Side-chain swaps in a minibinder against a Spirochaeta thermophila ferredoxin

The target is a ferredoxin from Spirochaeta thermophila, or possibly one domain of it. The site is formed largely by loops, with contributions from helices and strands.

Target sequence: MLLTCELDHVHLQQEVDPLMDLHSFLKSELRVTAVKGSCGSGYCGRCGVLIDDVFSLACMVPLFSVQQRRILTIVGFSSTPDYVDLEKGFHAEKVFPCGHCAPSRILLGHSLLVYAEHHQMDPRGIREHVAQFPCTCITPEEYTRGLVKALRFRQRRYGHY

Starting minibinder, 65 residues: SLEAKRKIVLKLLKKYDEDFKEFIKEEAERTGGDKEYIKKIIKKFQKAMRRFEKRMFKYFLGLDQ

Predicted starting complex, target first:
């Protein structure tokens, strides 16, 4: 398969096995070390990426499914204003995921903020959704406080128009 | 909840089946309908999806069997 996609704002064109998972491709073929996790089965939740702005666990994604899509790892996402909203919210609420969890917590957080805006979800809805994806280093309550704060920074940035 | 996670797995299986059908359509066009190649990749896909489903039931859903 000739994979054609965008990875971290850069066009990529490469012959690949279409059945290889995206996590193995990023780590072994492209050597993207910022993508974490090693379980290969969606259990640890540490291999998060955004595919067309939707959070996915890269180990659960076959390469044929990302053809002509846009992929963001934490590397490509960290240069965006949306990342700053999350960083500010987490800092303000003292939410500090560990280095193994942080990339996925940040990317999942962005996906949840976008979802919350589209569905006009209140803070209780965010908390219920977060509780389905626990983390070993921060509680759902801590994470939710950080996300609610990040949402306010995001709204201020967009709402000036 | 287990029910919410089960729905995630079923949605992914359906999505990948649909994405694979589109991929096969493109590969058939690219290769001029090379039946040996198409049969080979379909067989590999079916094996990969069976393994994916087993991994999801065992590790993501926490079910043995």
């Amino acid at each position: 398969m000739l994979l054609t996609c965008e990875l971290d704002h850069v066009h990529l064109q490469q012959e690949v096995d279409p059945l290889m998972d995206l996590h193995s491709f990023l780590k072994s073929e492209l050597r993207v070390t910022a993508v974490k996790g090693s379980c290969g089965s969606g259990y640890c939740g540490r291999c998060g990426v955004l595919i067309d702005d939707v959070f996915s666990l890269a180990c659960m994604v076959p390469l044929f499914s990302v053809q002509q899509r846009r992929i963001l790892t934490i590397v490509g996402f960290s240069s965006t204003p949306d990342y700053v909203d999350l960083e500010k919210g987490f800092h303000a609420e003292k939410v500090f995921p560990c280095g193994h969890c942080a990339p996925s917590r940040i990317l999942l957080g962005h996906s949840l903020l976008v979802y919350a805006e589209h569905h006009q979800m209140d803070p209780r809805g965010i908390r219920e959704h977060v509780a389905q994806f626990p983390c070993t280093c921060i509680t759902p309550e801590e994470y939710t406080r950080g996300l609610v704060k990040a949402l306010r920074f995001r709204q201020r940035r967009y709402g000036h128009y | 909840s287990l029910e919410a996670k089960r729905k995630i797995v079923l949605k992914l299986l359906k999505k990948y089946d649909e994405d694979f059908k589109e991929f096969i359509k493109e590969e058939a066009e690219r290769t001029g309908g090379d039946k040996e190649y198409i049969k080979k990749i379909i067989k590999k896909f079916q094996k990969a999806m069976r393994r994916f489903e087993k991994r999801m039931f065992k590790y993501f859903l926490g079910l043995d069997q």

The binder meets the target with two helices. Helix 1 lies over target Met60, Pro62, Phe64 and Ser65 and reaches Met1 and Pro18, while helix 2 runs from target Leu19 and Phe64 to Met60, Gly40 and Ser41. All structures and binding effects here are predicted by computation rather than measured at the bench. Each variant is made from and compared with the current lead, initially the starting design.

Swapping phenylalanine 20 to aspartate in helix 1 is predicted to weaken binding greatly. The original ring rests against target Phe64, and the variant cannot be placed reliably on the target. The likely cost is twofold: an aromatic contact disappears, and a carboxylate that prefers water faces a nonpolar surface.

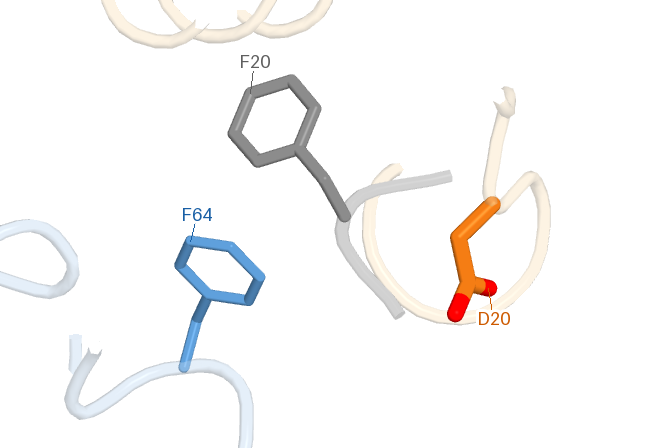
Phenylalanine 20 to aspartate, overlaid on the earlier pose beside target Phe64, with the old side chain gray, the new one orange and target residues blue. The close-ups each come from a single predicted structure, whose polar contacts are dashed; only those that persist from model to model count as bonds in the text.

Tyrosine 16 to histidine, in helix 1, gives a poorer predicted binder. The tyrosine hydrogen-bonds to the backbone of target Met60 and lies against Met60, Pro62 and Ser65. With histidine the binding mode is uncertain. Its smaller, more polar ring probably cannot both cover this patch and reach the backbone.

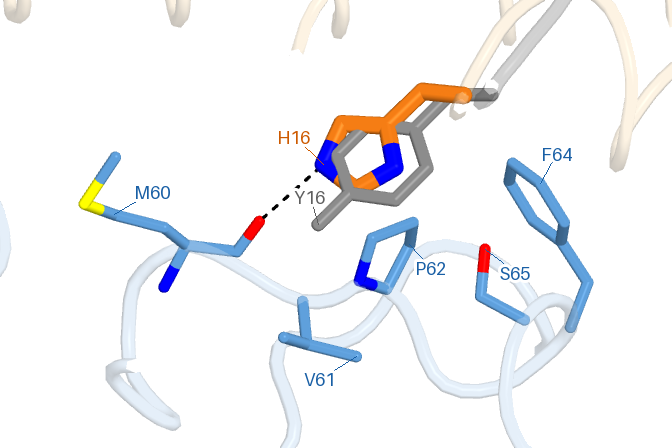
Tyrosine 16 to histidine, with target Met60, Val61, Pro62, Phe64 and Ser65.

In helix 2, arginine 55 to phenylalanine is predicted to be strongly deleterious. The arginine donates a hydrogen bond to the backbone of target Gly40 and leans on Ser41, whereas the variant yields no dependable complex. An exposed loop backbone plausibly suits a flexible donor better than a rigid ring with no polar group.

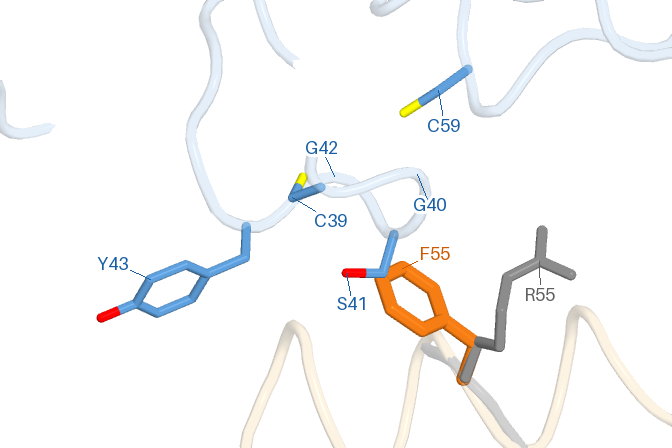
Arginine 55 to phenylalanine, overlaid on the earlier pose, with target Cys39 through Tyr43 and Cys59.

Isoleucine 8 to asparagine together with tyrosine 16 to proline, both in helix 1, is predicted to be very harmful. Binder Ile8 has no consistent partner in the current lead, while Tyr16 engages the target around Met60. The variant's placement is unresolved. Proline removes the ring and hydroxyl and tends to disrupt helices, making it the likelier cause, but the swaps are not tested separately.

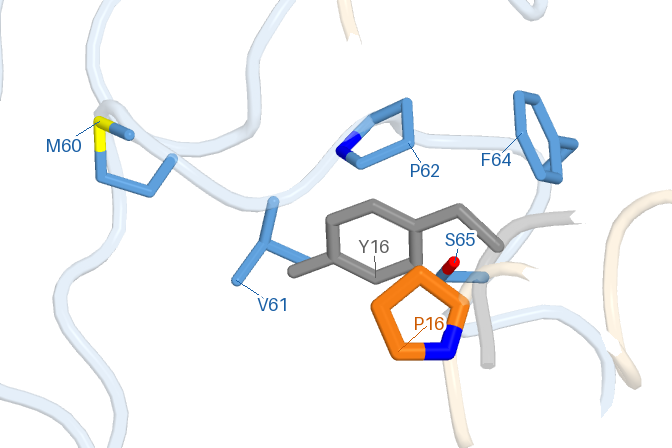
Tyrosine 16 to proline, with target Met60, Val61, Pro62, Phe64 and Ser65.

The variant combining phenylalanine 20 to valine in helix 1 with methionine 56 to phenylalanine in helix 2 is a much poorer predicted binder. Beforehand, binder Phe20 touches target Phe64, and binder Met56 touches target Ser41 and Met60. Afterward, no trustworthy arrangement emerges. Valine may be too short, the new ring too bulky, or both.

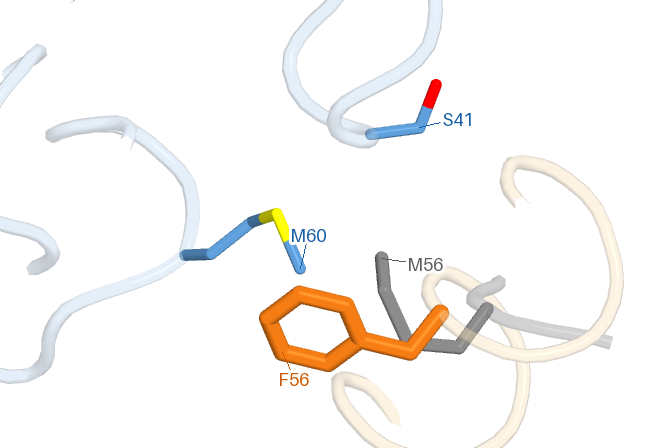
Methionine 56 to phenylalanine, overlaid on the earlier pose, with target Ser41 and Met60.

Aspartate 19 to leucine, in helix 1, is predicted to weaken binding. The aspartate sits against target Phe64 and Ser65 and hydrogen-bonds to the serine. The variant's contacts cannot be read with confidence, but a leucine side chain cannot make that bond, which suggests that polarity is useful at this edge of the hydrophobic patch.

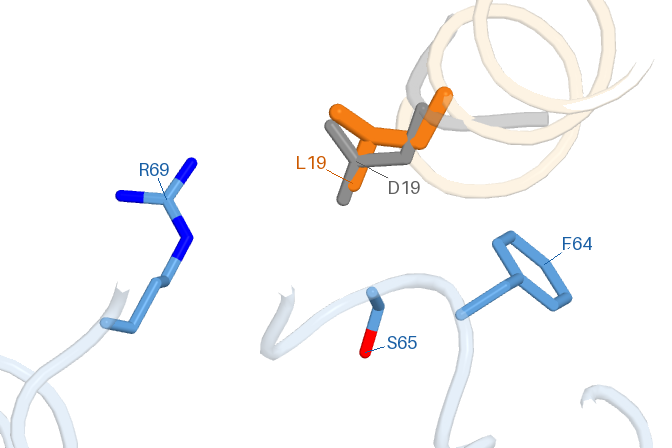
Aspartate 19 to leucine, with target Phe64, Ser65 and Arg69.

Alanine 28 to glycine, in helix 1, is predicted to be beneficial, and this variant becomes the current lead. Neither residue holds a contact with the target, although binder Ala4 now meets target Gln132. Glycine usually destabilizes a helix and might let this one settle differently, but the local contacts do not explain the gain.

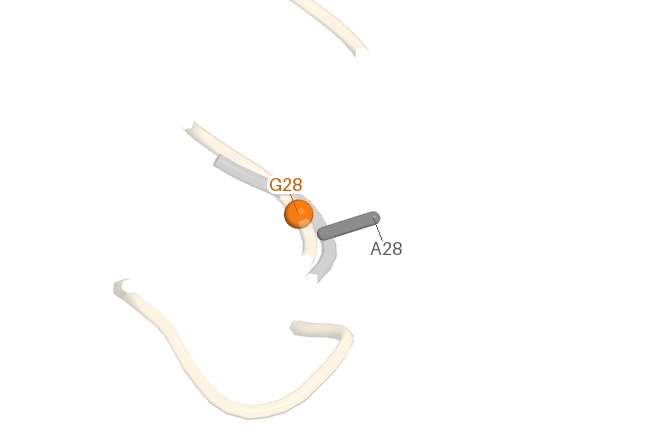
Alanine 28 to glycine, with no target residue near enough to be drawn.

Swapping glutamate 27 to phenylalanine in helix 1 is predicted to be highly deleterious. The glutamate only grazes target Met1, yet the variant has no well-defined position on the target. So faint a contact hardly accounts for the loss, though a large nonpolar ring may be ill suited to a partly exposed position.

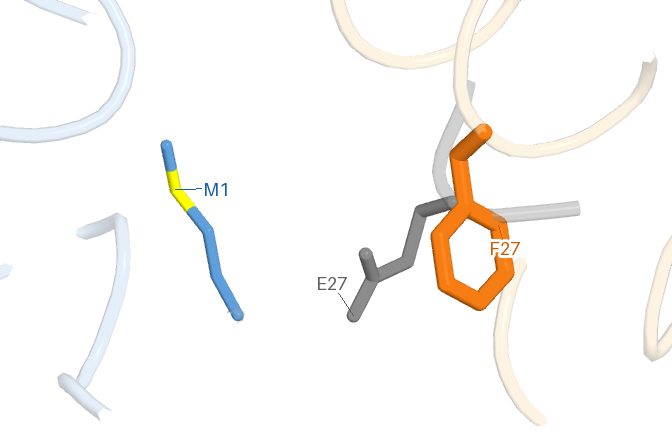
Glutamate 27 to phenylalanine, with target Met1.

Methionine 56 to leucine, in helix 2, is predicted to strengthen binding and joins Gly28 in the current lead. Leucine keeps the contact with target Met60 and gives up Ser41. Elsewhere, binder Lys5 and Ile8 replace Ala4 against target Gln132, and binder Lys15 hydrogen-bonds to target Ser65. Binder Ile8 leaves target Phe133, and binder Tyr59 leaves target Ser41. Leucine favors helices and is less flexible than methionine, so it may offer target Met60 a better-ordered nonpolar surface.

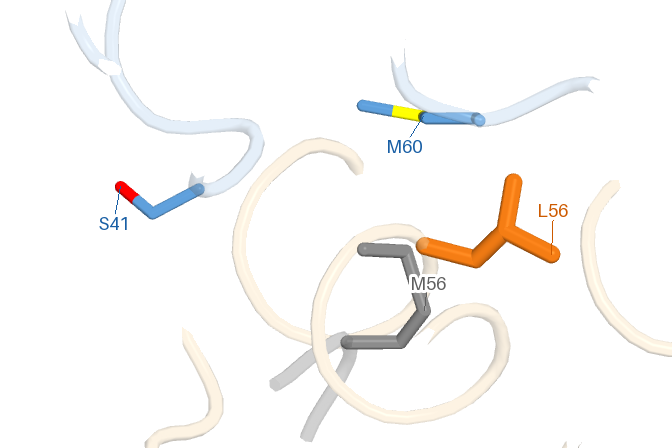
Methionine 56 to leucine, with target Ser41 and Met60.

Leucine 2 to phenylalanine with phenylalanine 23 to leucine, both in helix 1, gives a better predicted binder, and both swaps are carried forward. Binder position 2 has no lasting target contact either way, while Leu23 meets the same target residues as the ring did: Met1, Pro18 and Phe64. Binder Tyr16 now reaches target Phe64, binder Arg30 forms a salt bridge with target Glu15, and binder Tyr37 hydrogen-bonds to the backbone of target Met1. The bond from binder Lys15 to target Ser65 is lost, as is the contact of binder Phe45 with target Leu19. The smaller leucine may let its neighbors approach more closely, but neither swap can be credited alone.

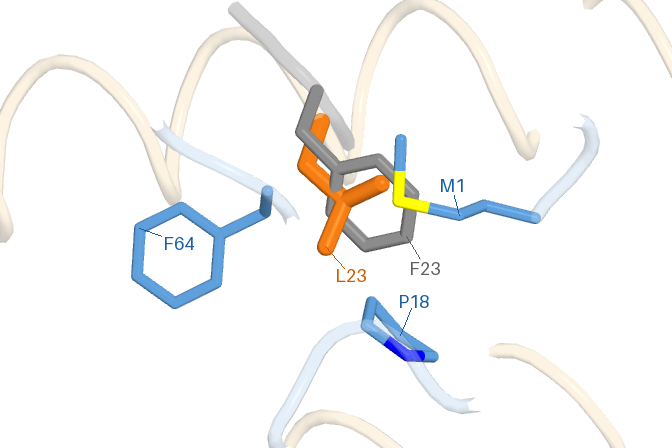
Phenylalanine 23 to leucine, with target Met1, Pro18 and Phe64.

Tyrosine 16 to tryptophan, in helix 1, is predicted to weaken binding sharply. Tryptophan still covers target Met60, Pro62 and Phe64, but loses Ser65 and the hydrogen bond to the Met60 backbone. Binder Asp19 gains a salt bridge with target Arg69, while binder Ile8 parts from target Gln132 and binder Tyr59 loses both packing and a backbone hydrogen bond at target Pro134. Taken with the histidine result, this suggests that the position depends on tyrosine's particular size and hydroxyl placement.

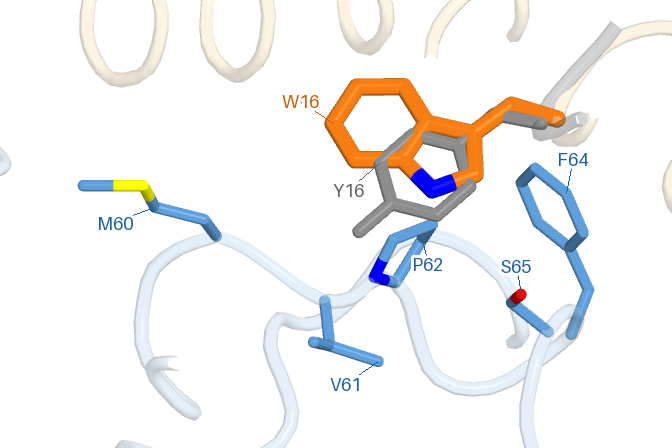
Tyrosine 16 to tryptophan, with target Met60, Val61, Pro62, Phe64 and Ser65.

Glutamate 26 to aspartate, in helix 1, is predicted to be neutral and is not kept. Glutamate just brushes target Gln67, and the shorter aspartate has no regular partner. The charge is preserved, and the lost contact apparently contributes little.

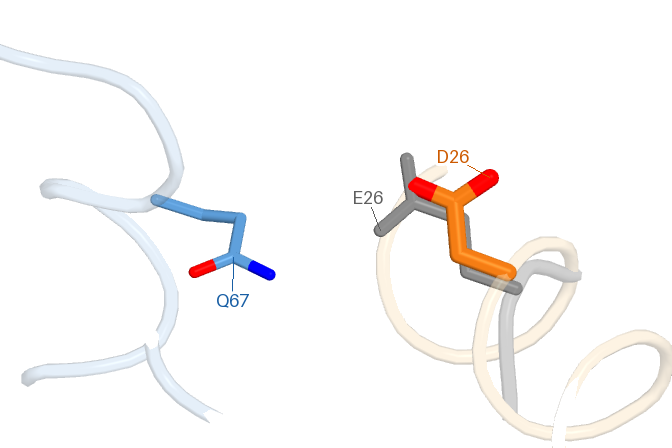
Glutamate 26 to aspartate, with target Gln67.

In helix 2, lysine 35 to glutamate plus lysine 44 to aspartate is predicted to be harmless, and the current lead stands. Before and after, binder position 35 makes no sustained contact and position 44 only skims target Leu19. Both probably face mostly solvent, where reversed charges are easily accommodated.

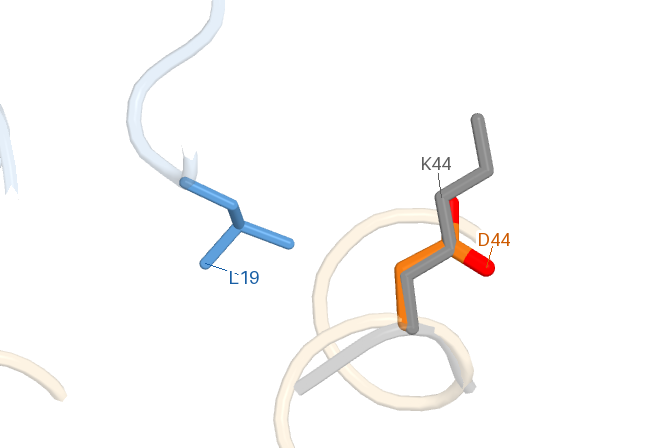
Lysine 44 to aspartate, with target Leu19.

Phenylalanine 45 to tyrosine, in helix 2, leaves predicted binding about the same and is not adopted. Either ring rests on target Phe64. The shared aromatic surface seems to do the work, with no new contact from the hydroxyl.

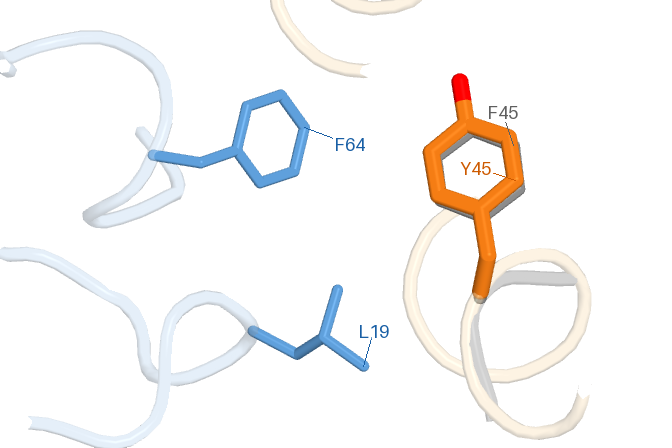
Phenylalanine 45 to tyrosine, with target Leu19 and Phe64.

Lysine 5 to arginine, early in helix 1, is predicted to be neutral, so lysine stays. Both long, positive side chains lie along target Gln132 and appear interchangeable there. Binder Arg55 adds packing against target Cys59 without evident benefit.

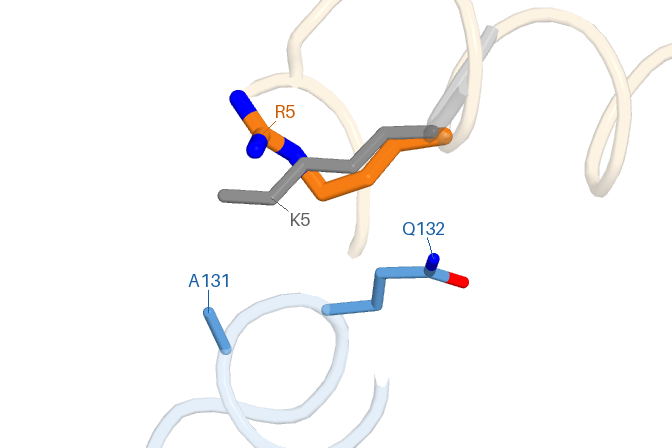
Lysine 5 to arginine, with target Ala131 and Gln132.

Isoleucine 8 to phenylalanine, in helix 1, gives a comparable predicted binder and is not retained. The ring drops isoleucine's contact with target Gln132, while binder Tyr59 picks up target Phe133. These changes may offset each other, or both may be minor.

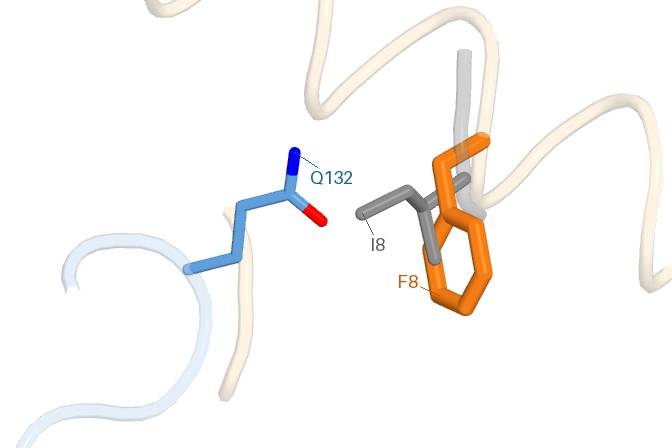
Isoleucine 8 to phenylalanine, with target Gln132.

Lysine 11 to arginine with lysine 15 to glutamine, both in helix 1, is predicted to be harmless and leaves the current lead in place. Binder position 11 has no stable partner in either form. Binder Lys15 sits near the like-charged target Arg69, which glutamine touches only lightly. Removing that repulsion might be expected to help, but water may already screen the charges.

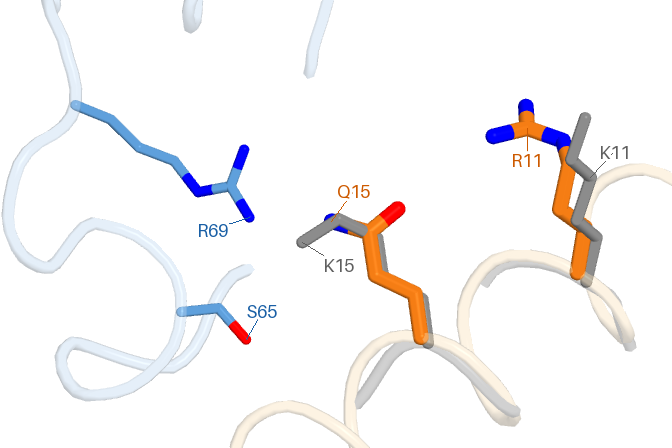
Lysine 15 to glutamine and lysine 11 to arginine, with target Ser65 and Arg69.

The best design overall carries leucine 2 to phenylalanine, phenylalanine 23 to leucine, alanine 28 to glycine and methionine 56 to leucine. It is a far better predicted binder than the start, and its interface is modelled with confidence.

Final sequence: SFEAKRKIVLKLLKKYDEDFKELIKEEGERTGGDKEYIKKIIKKFQKAMRRFEKRLFKYFLGLDQ

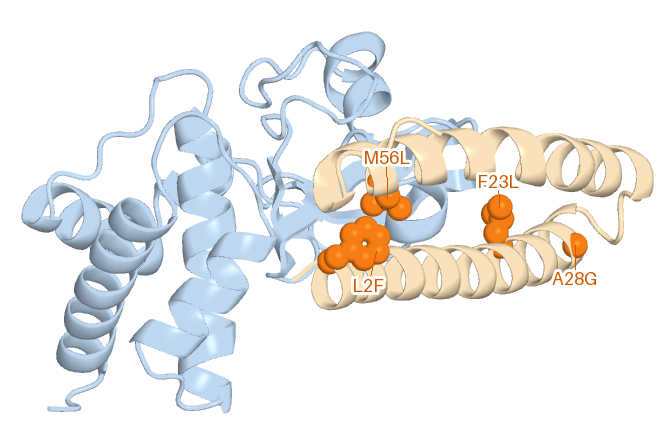
The whole final complex, with the target pale blue, the binder pale orange and side chains that differ from the start as orange spheres.

The predictions favor a binder that covers target Met60, Pro62 and Phe64 with well-fitted nonpolar side chains. On the binder, that means tyrosine at 16, which also bonds to the target backbone, phenylalanine at 20, phenylalanine or tyrosine at 45, and leucine at 56. Leucine also fits at 23, though its benefit is seen only alongside Phe2. Binder Phe52 and Tyr59 pack broadly in the final model but are never varied.

Around this core, the predictions favor polar partners: binder Asp19 for target Ser65, and binder Arg55 for target Asp21 and the backbones of Gly40 and Cys59. Binder positions 5, 8, 11, 15, 26, 35 and 44 accept the swaps found neutral here without gain, and glycine is preferred to alanine at 28 for unclear reasons. The binder changes to avoid, by these predictions, are a negative charge at 20, histidine or tryptophan at 16, nonpolar replacements for the hydrogen-bonding residues at 19 and 55, and phenylalanine at 27. Proline at 16, valine at 20 and phenylalanine at 56 are also suspect, although each appears only in a paired swap.